A minibinder against a cytochrome b5 heme-binding domain

The starting design was an 89-residue helical minibinder that lay with its second helix, and the loop after it, against a largely hydrophobic face of a cytochrome b5 heme-binding domain-containing protein from Oppiidae mites. All structures and effects on binding described here were computed, and none was tested experimentally.

Target sequence: MSNNKSAKSYTIDEVAKHKTKDSLWIIISGEVFDVTKFVAKHPGGCDPIMNFAGKDATNAFVGTHSDNADKLKTQYKIGVIKKP

Starting binder sequence: MSIRERARRILEKIKRIYKDSKGRSAIMIMFLFNPDLYAKIRKALEGEDSGDAEKLVKEVIEMLADIFEKDPEMQEDIERAVERLLAQQ

Computed backbone of the complex, before any changes:
Amino acid sequence: MSNNKSAKSYTIDEVAKHKTKDSLWIIISGEVFDVTKFVAKHPGGCDPIMNFAGKDATNAFVGTHSDNADKLKTQYKIGVIKKP
Amino acid sequence: MSIRERARRILEKIKRIYKDSKGRSAIMIMFLFNPDLYAKIRKALEGEDSGDAEKLVKEVIEMLADIFEKDPEMQEDIERAVERLLAQQ
Repeated sequence: MSNNKSAKSYTIDEVAKHKTKDSLWIIISGEVFDVTKFVAKHPGGCDPIMNFAGKDATNAFVGTHSDNADKLKTQYKIGVIKKP
Repeated sequence: MSIRERARRILEKIKRIYKDSKGRSAIMIMFLFNPDLYAKIRKALEGEDSGDAEKLVKEVIEMLADIFEKDPEMQEDIERAVERLLAQQ
């Protein structure tokens, strides 16, 4: 059924530590994504995303509605934000 | 207004957002999981010296229009996000 959901929760402070090329996480709508390897191969590399590294990117994100985009997004999700 | 005209207007607004570092980051986030579209947007907006700049802009408009036609809720979300980003500056 579901995996251990409590093992996949992060605080905002934990996510904030992942703000470099070698470990780059972002928050979208309460979900946490490890996009390190993805942005390394993304057009423009990781430099354009650095203003959001380790931060909440929800206001800029709108998602793209395709099966491929959904699979990519799901592939890089690592958990959710723990409520304050 | 036609779907292509809406796409054209959105790209014009994206160009305004794209002028500073925070805006460039936001546009990458907006199209994070559509890297092919993002790549064309970058080329169209950064390719002033390119003889193909008009062609690239036209291609981006067509790609956005296809997205809008397929998913009107995505169109509304993109329009809302673009307005939100412009209002922050």

Binder residues M28, I29, L32 and F33 formed the nonpolar center of the interface, with S21 and S25 hydrogen-bonded to target N51 beside them. The binder's third helix rested on target H42 and P43, and its fifth ran along the target from N59 to H65. Each candidate carried two or more binder mutations and was compared with the parent sequence, the best design up to that point.

The first candidate combined S25->R and F31->Y. S25 had hydrogen-bonded to target N51 and the P48 backbone, while F31 only grazed target H42. Under these mutations, the interface was predicted to become much weaker. No reliable bound arrangement emerged, perhaps because arginine was too long for serine's close-fitting site.

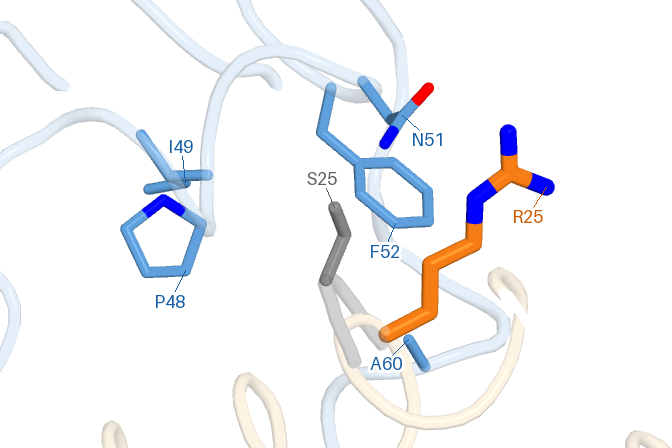
S25->R laid onto the earlier design's pose, with the old side chain gray, the new one orange and target residues including P48, N51 and F52 blue. Throughout, dashed lines are the polar contacts of just the one model drawn; the text counts only contacts that most of the models share.

Next came S21->Y, F33->L, M74->Y and A81->L. S21 had bonded to target N51, F33 sat among target F38, F61, A69, L72 and K73, M74 covered target G63 to H65, and A81 made little contact. Against the parent sequence, this was predicted to be a far poorer binder. Its placement was uncertain, though leucine plausibly fitted the aromatic pocket less well than phenylalanine.

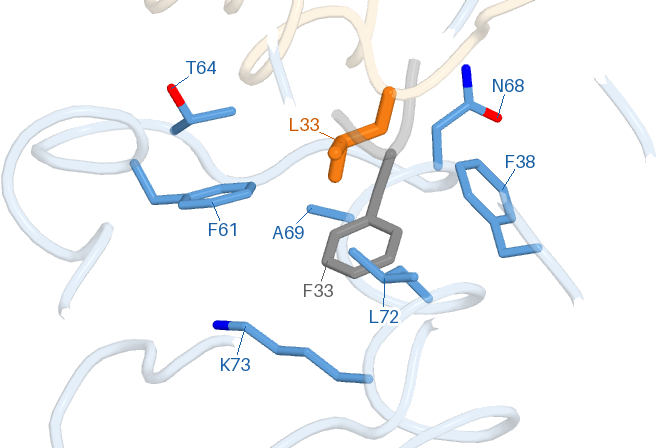
F33->L with target F38, F61, A69, L72 and K73.

Another candidate paired F33->I, in that same pocket, with M30->F, N34->A and R84->L. M30 had touched target V62, N34 target T64, and R84 had bonded to the target's N59 backbone. The set was expected to impair binding severely. The model found no dependable pose; removing both the pocket's ring and a hydrogen-bond donor may have contributed.

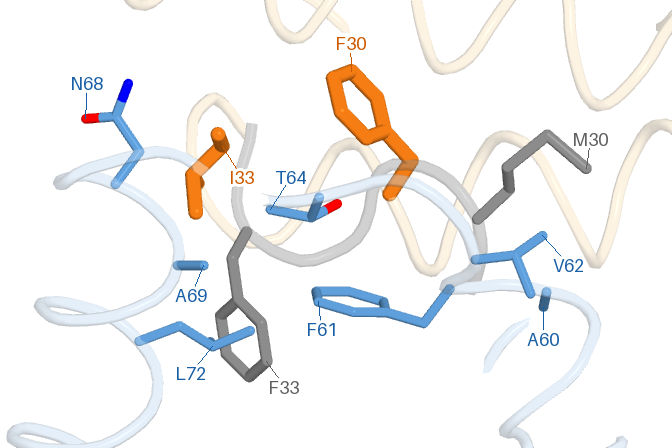
F33->I and M30->F with target F61, V62, T64 and L72.

M30->F was then joined by L32->H, F33->W and R42->Y. L32 had rested on target F38 and bonded through its backbone to target H42, while R42 brushed target P43 and G44. The computed verdict on binding was much worse. Binder H32 reached target K71 and L72 but lost the bond to H42, and W33 kept only target A69, suggesting that tryptophan was too bulky to seat properly. Binder F30 added target T64, and Y42 settled on target P43 and G44.

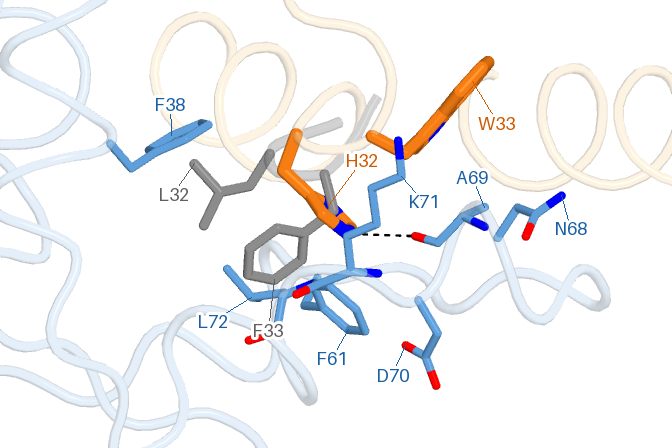
L32->H and F33->W with target F38, F61, A69, K71 and L72.

The following candidate carried I29->F and A39->R. I29 had nestled among target I49, F52, A57, A60 and F61, and A39 lay on target P43. The modeled interface became far weaker. With no trustworthy pose to inspect, a poor fit of the rigid ring in isoleucine's site was only a possible cause.

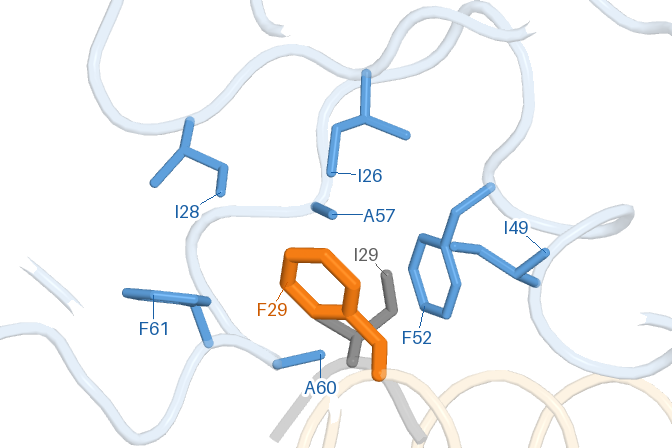
I29->F with target I49, F52, A57, A60 and F61.

I29->F appeared again with M28->L, L32->M and A39->M. M28 had spanned target V39, H42, P48 and I49, next to the contact of L32 with target F38. A much poorer binder was predicted. Binder L28 retained only target P48, and F29 lost target F61, although M32 added packing on target H42 and I49 and M39 stayed on P43. The bonds from binder S21 to target N51 and from S25 to the P48 backbone disappeared, as if the reshaped core had shifted the helix.

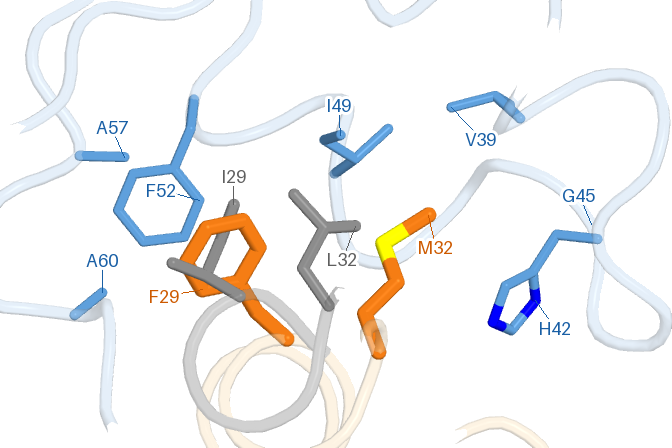
I29->F and L32->M with target H42, I49, F52, A57 and A60.

A26->M and F33->V changed a residue that skimmed target F52 and A60 and the one occupying the pocket by target F61. The pair was predicted to do great harm to binding. No bound position could be assigned with confidence, and valine may simply have been too short to fill the pocket.

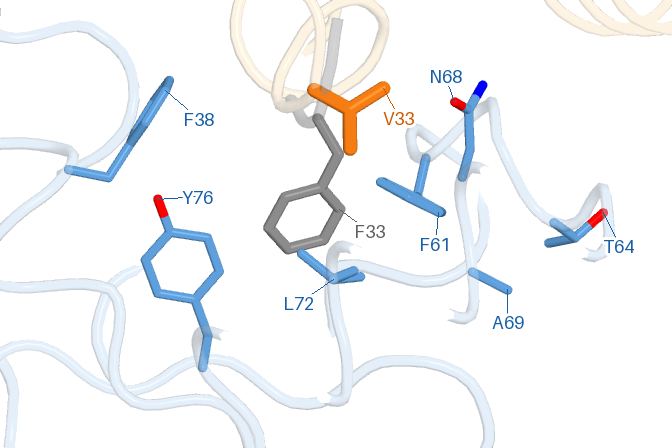
F33->V with target F38, F61, A69 and L72.

K22->L, S25->R, I29->V and F33->L were tested together. K22 had lightly touched target N51 and F52, while the others held the polar site at target N51 and the hydrophobic sites around F61. Predicted binding worsened sharply. The pose was again unresolved, consistent with enlarging a snug serine while shrinking the core side chains.

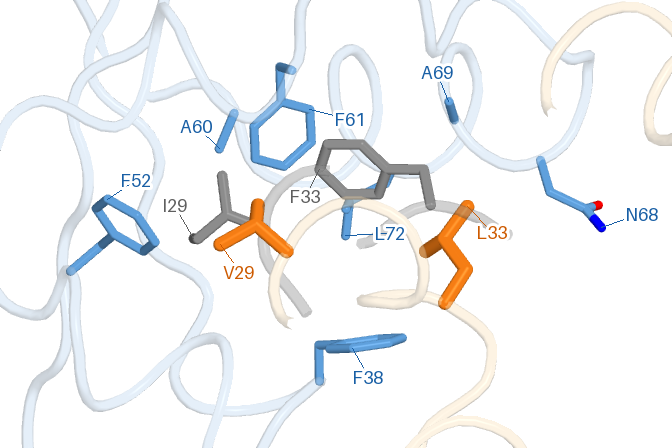
F33->L and I29->V with target F38, F52, A60, F61 and L72.

The next candidate had R42->Y and V60->A. R42 had only brushed target P43 and G44, and binder V60 had no lasting target contact. Under this pair, the interface was predicted to become stronger, and the candidate became the parent sequence. Binder Y42 lay on target P43 and G44, where a flat ring probably suited the proline and exposed backbone better than a flexible, charged chain. Binder S25 gained backbone bonds with target P48 and N51, while P35 left target H42 and P43. Binder A60 remained off the interface, but an indirect contribution could not be excluded.

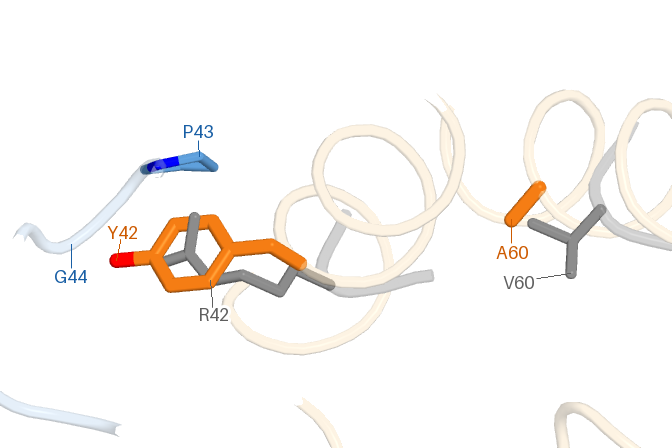
R42->Y and V60->A with target P43 and G44.

On this parent came M28->A, V57->A, Q75->E and D77->K. M28 had bridged target V39, H42, P48 and I49, D77 had bonded to target H65, and the other two had no stable contacts. The result was predicted to be a poorer binder. Binder A28 reached only target P48, and K77 lay on target V62 without the histidine bond. New contacts nearby apparently failed to compensate.

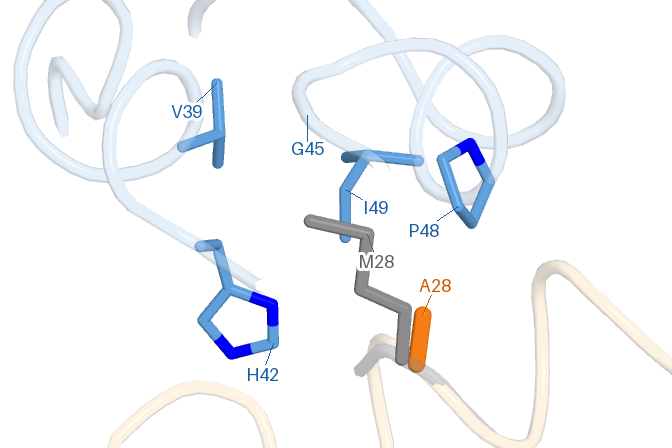
M28->A with target V39, H42, P48 and I49.

S25->A, A39->P, D71->T and A81->P followed. S25 had been hydrogen-bonded to target P48 and N51, whereas the others grazed target P43, H65 and V62, respectively. Together they were expected to impair binding greatly. No convincing pose formed. Alanine lacked serine's hydroxyl, and both prolines fell in helices, which proline tends to disrupt.

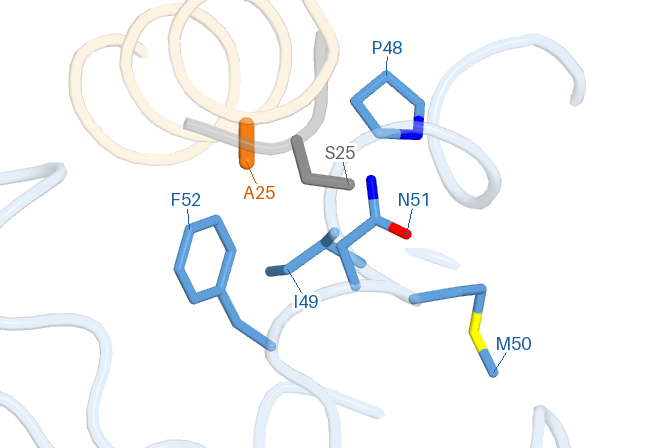
S25->A with target P48, I49, N51 and F52.

Another set comprised S21->P, P35->Y, E73->M and Q88->N. S21 had bonded to target N51, P35 now rested on target L72, and E73 and Q88 skimmed target H65 and N59. The predicted verdict was worse binding. Binder Y35 lay on target H42 and P43 instead, P21 kept only the backbone bond, and S25 lost part of its hold on target N51. Erosion of that polar site was a plausible cause.

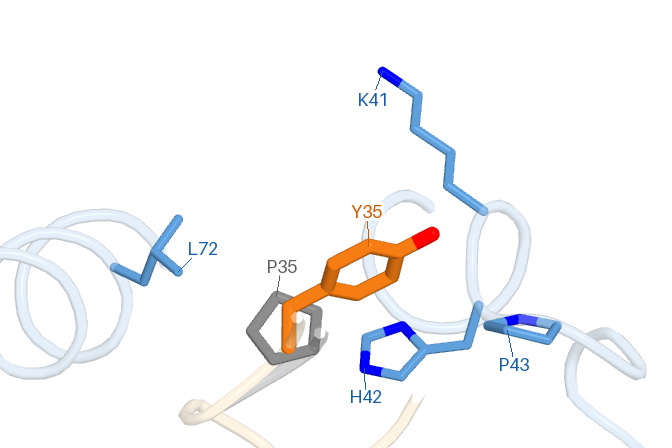
P35->Y with target H42, P43 and L72.

K22->R, M28->A, L32->R and R84->A altered a marginal contact near target N51, the core packing on target I49 and F38, and the bond to target N59. The interface was expected to become far weaker. The model could not place this binder reliably; a charge at one greasy site and a gap at its neighbor would both be unfavorable.

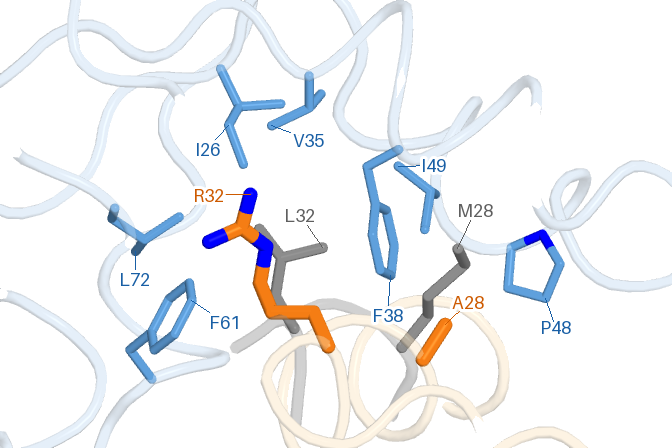
L32->R and M28->A with target F38, P48, I49 and F61.

M28->A and D77->K were then tried by themselves, replacing the methionine across target V39, H42, P48 and I49 and the aspartate bonded to target H65. They were predicted to leave a poorer binder. Again A28 kept only target P48 and K77 lay on target V62, while binder L32 lost its bond to target H42. The earlier mutations at binder positions 57 and 75 were thus not needed for a decline.

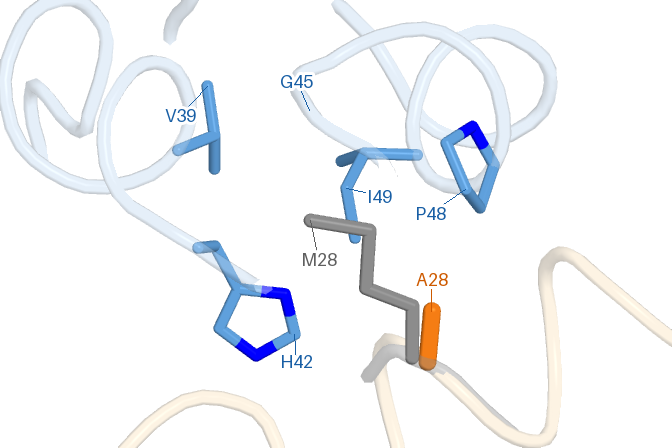
M28->A with target V39, H42, G45, P48 and I49.

A further candidate brought L11->F, D20->S, A26->E and I78->V. L11 and D20 had no persistent target contact, A26 skimmed target F52 and A60, and I78 lay on target V62. The set was predicted to improve binding, and the candidate became the parent sequence. Binder E26 packed against target F52 and A60, presumably through its methylene groups, and V78 kept target V62. Binder M30 gained a backbone bond with target V62, and E73 bonded to target H65, although S25 lost some contacts. No one mutation could be credited.

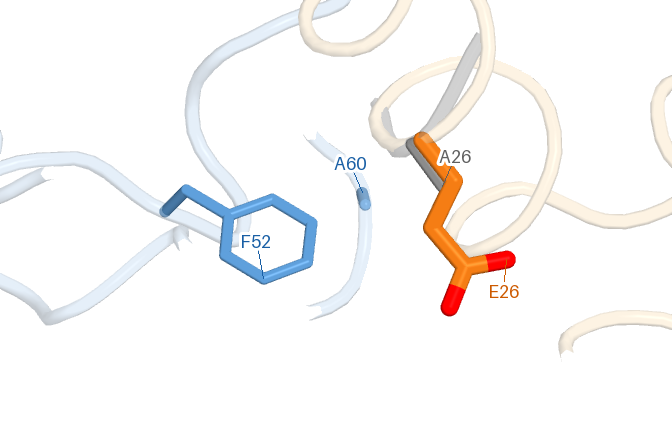
A26->E with target F52 and A60.

M28->A and D77->K were repeated on this parent, where M28 held its usual contacts but D77 only grazed target V62 and G63. Computed binding worsened. Binder A28 retained just target P48, and K77 remained marginal. With no aspartate bond to lose this time, the missing methionine packing was the likelier cause, though the two mutations were never separated.

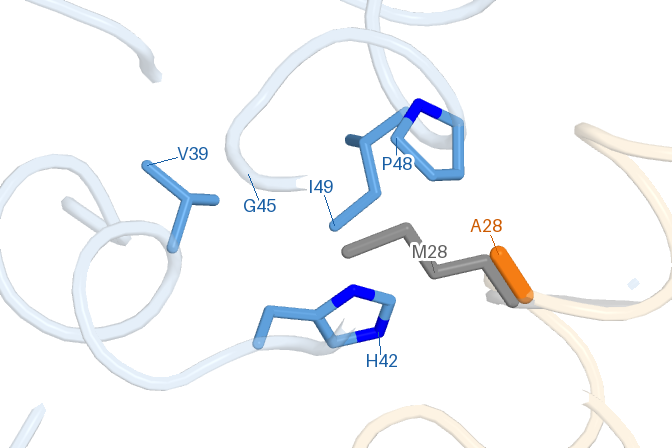
M28->A with target V39, H42, P48 and I49.

The best design carried L11->F, D20->S, A26->E, R42->Y, V60->A and I78->V. It had a confidently modeled interface and was predicted to bind far better than the starting design.

Final binder sequence: MSIRERARRIFEKIKRIYKSSKGRSEIMIMFLFNPDLYAKIYKALEGEDSGDAEKLVKEAIEMLADIFEKDPEMQEDVERAVERLLAQQ

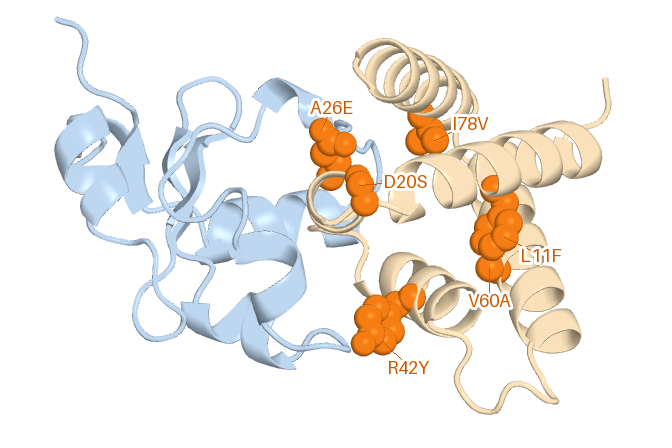
The whole final complex, with the target pale blue, the binder pale orange and the side chains that differ from the start as orange spheres.

The predictions favored a preserved hydrophobic core: a long, flexible methionine at binder position 28 across target V39, H42, P48 and I49, isoleucine at 29 against target I49, F52 and F61, leucine at 32 on target F38, and phenylalanine at 33 among target F38, F61 and L72. Beside it they favored small hydrogen-bonding serines at binder positions 21 and 25, facing target N51. Every candidate that altered any of these positions fared worse, though always with other mutations present.

The predicted gains came with changes outside that core, including tyrosine at binder position 42 over target P43 and G44, and glutamate at 26 along target F52 and A60. Polar binder residues E73, R84 and Q88 completed the rim by bonding to target H65 and N59. The modeled results argued against resizing or charging the core side chains, giving up the serine hydroxyls, and putting new prolines into the contacting helices.